# Mutations in a minibinder for a TetR/AcrR family regulator

The target was a TetR/AcrR family transcriptional regulator from Rhodobacterales.

Target sequence: MQDDTPTRDRLVTTAATLFRRQGYHATGLAEILAEAGVPKGSLYHHFPDGKAGLAMAAADWTAAFLIRIIDDAFQPAPGYREGMAHYCNKLAKLFQLTDAANTCPISALLFDGPESDAFRGHADHVFQRLIDAVAGHAQRLGLPPDEAVAQAETLLIAVEGAWTLARARRDAAVLRSLPARLLPG

Starting binder sequence: GPLRKPNPEVEAQAIDVLTNLPDVTNVERKSEHVLSGTYKGKTLEIQLDGDDVLIRIFDEDGEELFSAEVSENVEQAIQDAADKHLGLA

Co-folded model of the target and the binder:
């Protein structure tokens, strides 16, 4: 079978979309293959571990997507507070552009995903990539290294909670409200 | 004919651009196939059809200012249309 990078990318994005919408255990490999338009042999060539390997790749794809949003939010900002406000506004747009009932895909996979220590460790690494991206901008914008990490972790925690509450309320304003809550004044 | 289920990769590209367009507000997903946002009374609408994207821009009165169907470089095509026809600074 011929290897094809566009085929791999279709598999990963299709899996990420289906896992986000309906959960890991409710999504079958046959469904992913049909949706992506990919033969079974190509799946196992790219992902010998099958659906669990796809879940790891879907988490990586999601992290890369969110890091682009982080970078676009913080790069033009004159300070950490302004970058955080840009980021929360972009997340509110993302919430409105995806199904309003959506859950963070990384958290969704932790609660309804591969039941392995390897996946738990991978998800931890993926969250750390997000924290590192924010902390890198915080440090560049003048925060001391320890404070930069603490602020980045606080923001991740707040965003995860705010997304959950925004979903329950069907109200993206919860995400937009985070800067005033986290850095009043 | 009926619209084809959106390609997830193309859909993600359209969402990424709309999320990052400065000053475009009131973004929403109107249906499985339609995303929209506004700027100064003008509407940017993105219709997803399999691998294809139909970009439409409407003025304050709902009259079509611009329309293009693209199947490649979706992110750049949306950005270029928004810059030109929404008047993003």

All structures and binding effects described here were predicted by computation, and none was measured.

## 1. Thr19Val

Thr19, in the binder's first helix, rested against target Lys90. Replacing it with valine was predicted to strengthen binding greatly, and this mutant became the running best. Val19 touched target Ile69, Lys90, Lys93 and Leu94, and the backbones of binder residues 18 and 19 hydrogen-bonded to Lys93. Exchanging a hydroxyl for a methyl probably suited this patch of aliphatic side chains and lysine stems.

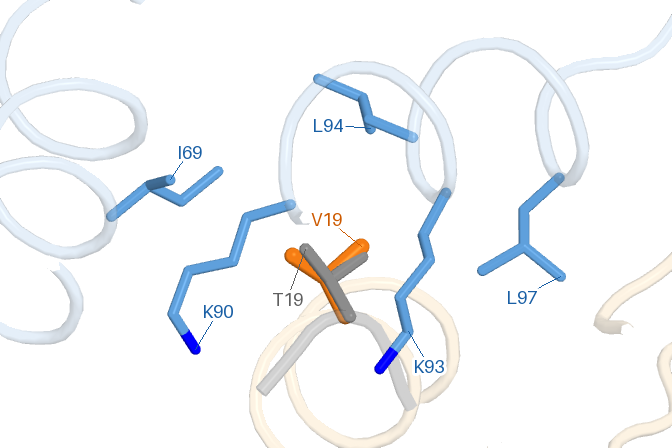
Thr19Val beside target Ile69, Lys90, Lys93 and Leu94, with the old side chain gray, the new one orange and target residues blue. Here and below, any dashes link polar atoms that lie close in one sampled model; only those that persist from model to model count as bonds in the text.

## 2. Leu18Glu, Leu21Glu and Glu28Phe

Binder Leu18 lay against target Leu97, both leucines made backbone hydrogen bonds to target Lys93, and Glu28 grazed target Gln96 and Leu97. The mutant was far less likely to bind, by the model. It could not be placed reliably, so contacts offered no explanation, although charging two hydrophobic positions may have disturbed the fold or the interface.

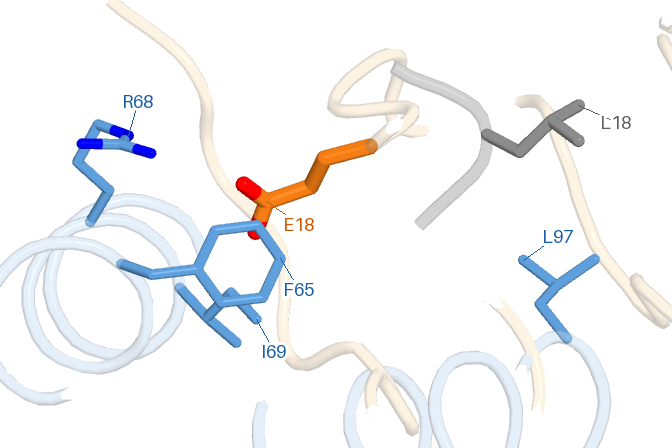
Leu18Glu, superimposed on the earlier design's pose, near target Phe65, Arg68, Ile69 and Leu97.

## 3. Val27Leu

Val27, on the binder's first strand, contacted target Lys93, Gln96 and Leu97. Computed binding went down with leucine. The same partners remained, but binder Leu18 and Val24 lost their backbone hydrogen bonds to Lys93, suggesting that the extra bulk disturbed a close fit.

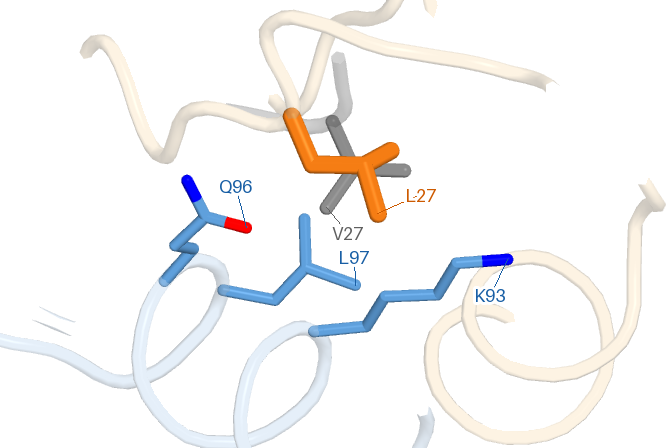
Val27Leu with target Lys93, Gln96 and Leu97.

## 4. Lys5Arg, Leu18Ala and Val19Phe

Binder Lys5 formed a salt bridge with target Glu35, Leu18 touched target Leu97, and Val19 occupied the aliphatic patch. Together the mutations brought a large predicted loss. Arg5 paired with target Glu31 instead, Ala18 lost the backbone bond to target Lys93, and Phe19 extended to Leu97. Binder Ala12 also left target Trp61. The helix may have shifted, but no single mutation could be blamed.

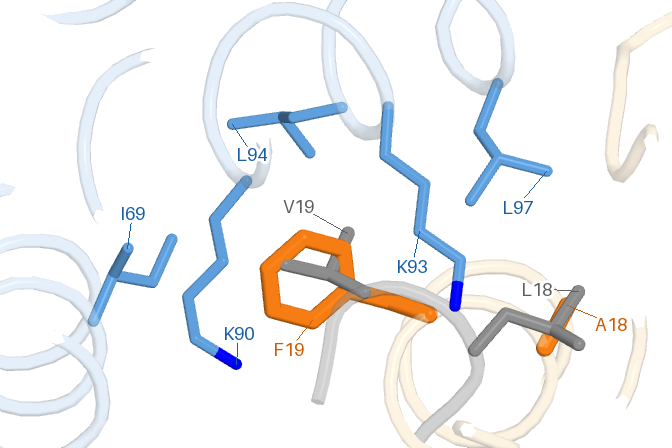
Val19Phe and Leu18Ala among target Ile69, Lys90, Lys93, Leu94 and Leu97.

## 5. Glu9Asp, Glu11Phe and Asp16Gly

In the binder's first helix, Glu9 touched target Thr13 near target Asp9, Glu11 lay near target Asp99, and Asp16 met target Phe65. Computed binding hardly moved. The new aspartate made a backbone hydrogen bond with Thr13, while Phe11 and Gly16 only brushed the target. Relief of charge repulsion may have offset lost packing.

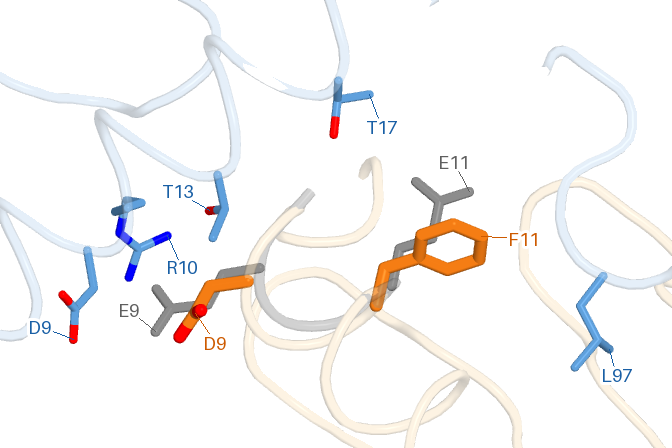
Glu9Asp and Glu11Phe with target Asp9, Arg10, Thr13, Thr17 and Leu97.

## 6. Glu9His, Ile15Phe and Val19Thr

Binder Glu9 touched target Thr13, Ile15 met target Leu97, and Val19 sat in the aliphatic patch. This mutant was far inferior by the score. His9 kept Thr13 and Phe15 added target Leu94 and Thr98, but Thr19 lost target Lys93 and Leu94. Since the first mutant had isolated valine's advantage, the return to threonine probably contributed.

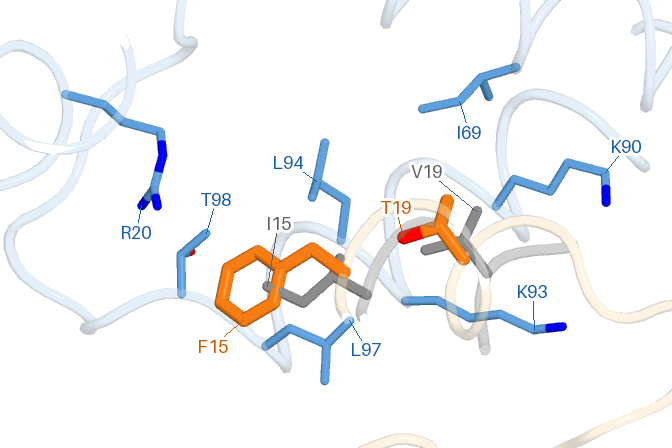
Val19Thr and Ile15Phe with target Ile69, Lys90, Lys93, Leu94, Leu97 and Thr98.

## 7. Glu69Ser

Glu69, on the binder's fifth strand, had no lasting contact with the target. Serine left predicted binding about the same. It made no contact either, so the position probably lay outside the interface.

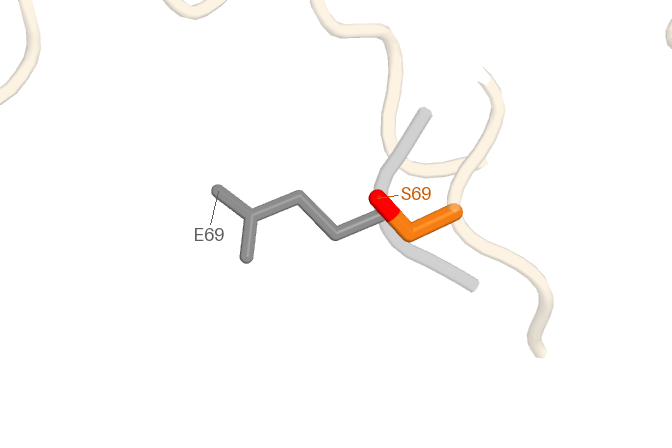
Glu69Ser, with no target residue near enough to draw.

## 8. Glu9Trp

Binder Glu9 leaned on target Thr13, close to the like charge of target Asp9. With tryptophan, the design was about as likely to bind, by the model. The ring covered target Asp9, Arg10 and Thr13, but binder Leu18 and Val19 lost their backbone bonds to target Lys93, perhaps cancelling any benefit.

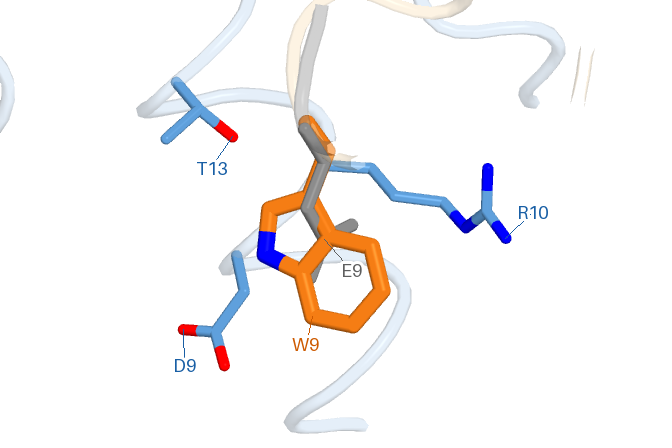
Glu9Trp beside target Asp9, Arg10 and Thr13.

## 9. Glu9Lys

This mutation reversed the charge of binder Glu9, next to target Asp9 and Thr13. There was no clear predicted gain or loss. Lys9 kept the Thr13 contact and formed a salt bridge with Asp9, but such pairs often yield little where water competes for the charges.

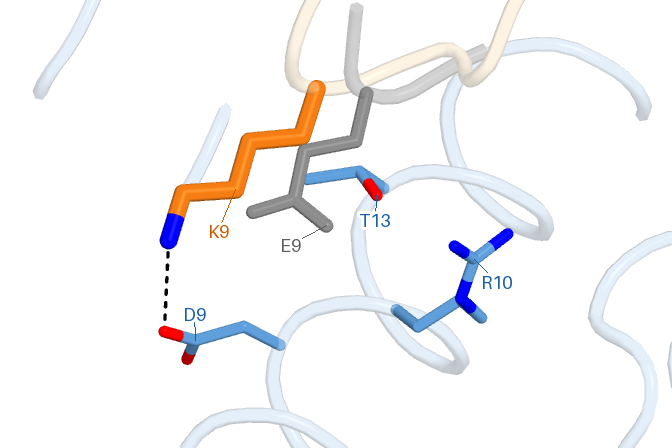
Glu9Lys beside target Asp9, Arg10 and Thr13.

## 10. Asp16Tyr

In the running best, Asp16 of the first helix touched only target Phe65. Computed binding went up sharply with tyrosine, and the mutation was carried forward alongside Val19. Tyr16 spread over target Phe65, Arg68, Ile69 and Asp72 and hydrogen-bonded to Asp72, while binder Glu75 gained a salt bridge with Arg68. The ring probably buried a surface that aspartate was too short and polar to cover.

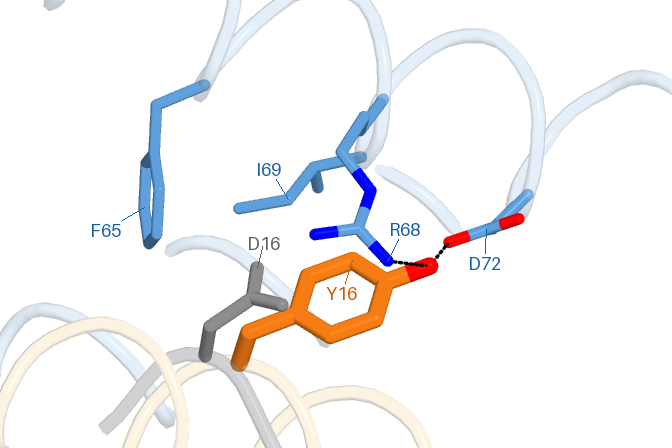
Asp16Tyr with target Phe65, Arg68, Ile69 and Asp72.

## 11. Gln47Glu

Gln47, on the binder's third strand, had no regular target partner. The mutant was level with the running best by the score. Glu47 found no partner either, and small packing changes at binder Tyr16 and Val19 apparently mattered little.

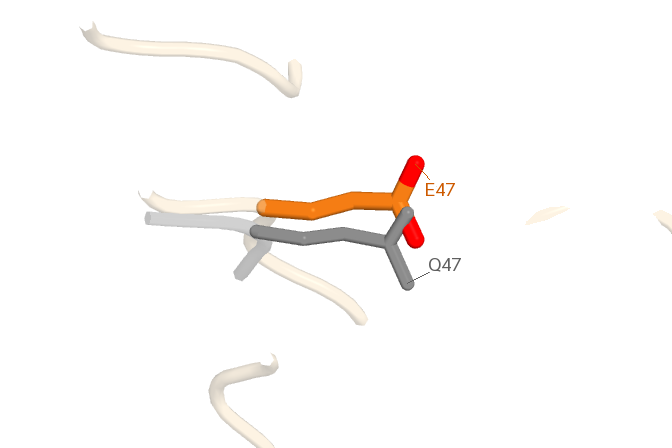
Gln47Glu, with no target residue within drawing range.

## 12. Val10Ile, Val24Asp and Arg56Gln

Of these binder residues, only Val24, in a loop, engaged the target, through a backbone hydrogen bond to Lys93. The combination was predicted to strengthen binding and became the running best. None of the new residues made a persistent contact, but binder Pro22 gained a backbone bond to Lys93 as Leu18 lost its own, and binder Asp23 hydrogen-bonded to target His86. The loop may have settled more favorably, though the mutations were never separated.

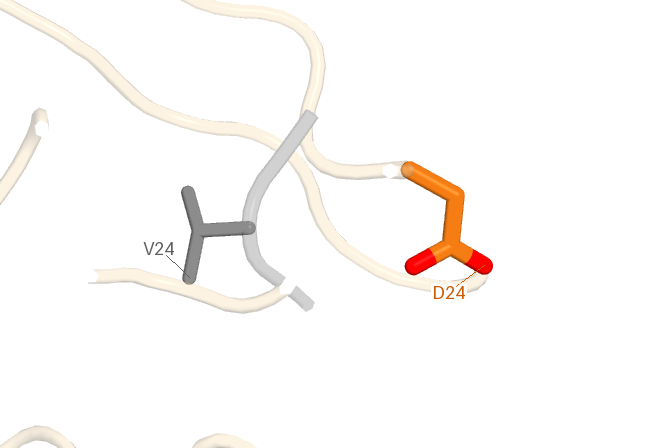
Val24Asp, with the old binder superimposed on the new pose and no target residue close enough to draw.

## 13. Lys5Arg, Val27Tyr and Arg29Tyr

Binder Lys5 paired with target Glu35, Val27 touched target Lys93, Gln96 and Leu97, and Arg29 lay against Leu97 and bonded to its backbone. Computed binding fell steeply. Arg5 kept the salt bridge but sat near the like charge of target Arg21, Tyr27 only skimmed Leu97, and Tyr29 lacked the hydrogen bond. Any of these could have contributed.

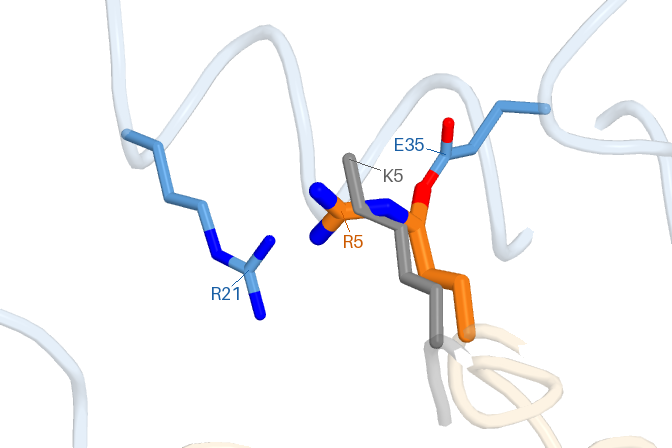
Lys5Arg with target Arg21 and Glu35.

## 14. Val27Tyr

Binder Val27, nestled against target Lys93, Gln96 and Leu97, was now mutated alone. Tyrosine was predicted to weaken binding, though less than the preceding combination. Tyr27 lost Gln96, and binder Leu35 came away from Leu97. As with leucine, the site seemed to accommodate a larger side chain poorly.

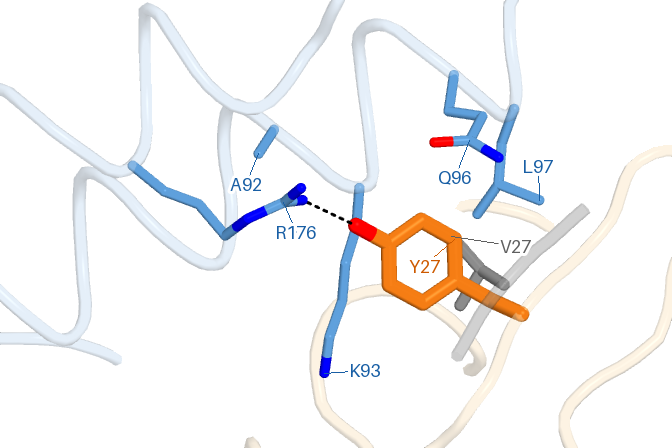
Val27Tyr among target Ala92, Lys93, Gln96, Leu97 and Arg176.

## 15. Asp23Thr

Binder Asp23 hydrogen-bonded to target His86 and made a backbone bond with target Asn89. Threonine made little difference to computed binding. It still touched Asn89 but formed neither bond, suggesting that these loop interactions were dispensable.

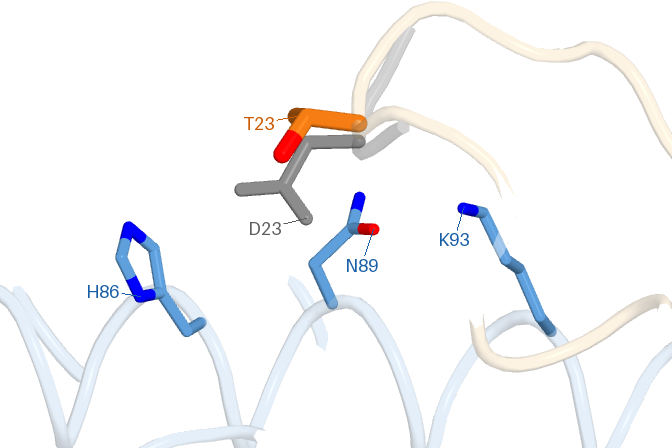
Asp23Thr with target His86, Asn89 and Lys93.

## 16. Tyr16Trp, Asn20Lys and Asp23Thr

Binder Tyr16 covered target Phe65 and Arg68 and bonded to target Asp72. Binder Asn20 bonded to target Asp72 and Lys90, and Asp23 to target His86 and Asn89. By the score, the mutant was neither superior nor inferior. Those hydrogen bonds disappeared, but Trp16 covered target Phe65, Arg68, Ile69 and Asp72, and Lys20 still touched Asp72. Aromatic coverage may therefore have mattered more than the tyrosine hydroxyl.

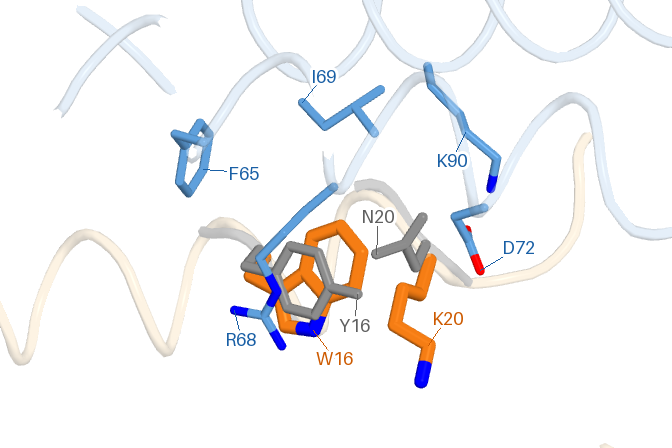
Tyr16Trp and Asn20Lys with target Phe65, Arg68, Ile69, Asp72 and Lys90.

## 17. Arg29Val

Arg29, on the binder's first strand, rested on target Leu97 and hydrogen-bonded to its backbone. Predicted binding held steady with valine. Val29 preserved the packing, although the hydrogen bond and binder Leu35's contact with Leu97 were lost. Nonpolar contact apparently sufficed here.

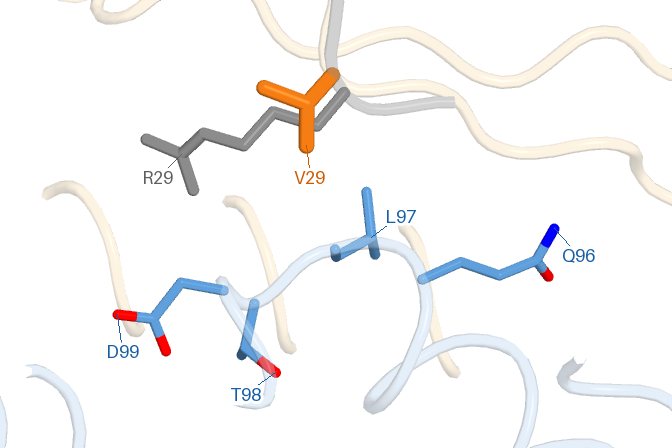
Arg29Val with target Gln96, Leu97, Thr98 and Asp99.

## The final design

The best design overall was mutant 12, carrying Val10Ile, Asp16Tyr, Thr19Val, Val24Asp and Arg56Gln. By the model it was far more likely to bind than the starting design, and its interface was predicted with confidence.

Final binder sequence: GPLRKPNPEIEAQAIYVLVNLPDDTNVERKSEHVLSGTYKGKTLEIQLDGDDVLIQIFDEDGEELFSAEVSENVEQAIQDAADKHLGLA

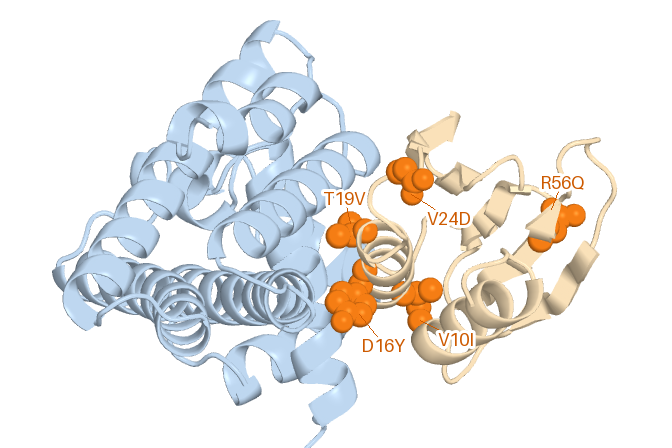
The whole final complex, with the target pale blue, the binder pale orange and side chains that differ from the start as orange spheres.

## What the target wants from a binder

The predictions chiefly favored two side chains on the binder's first helix. One was a compact hydrophobic residue at position 19, where valine fitted among target Ile69, Lys90, Lys93 and Leu94. The other was an aromatic ring at position 16, across target Phe65, Arg68 and Asp72. Around these, binder Ile15, Leu18, Val27, Arg29 and Leu35 enclosed target Leu97, while backbone groups of the helix and following loop held target Lys93.

The predictions disfavored enlarging binder Val27 to leucine or tyrosine. They also disfavored combinations that replaced Leu18, Val19 or Lys5, although individual blame there remained uncertain. Binder positions 9, 23, 29, 47 and 69 tolerated the single mutations tried, and adding or removing a peripheral salt bridge or hydrogen bond changed little. The clearest predicted gains came from matching side-chain shape and nonpolar surface to the center of the site.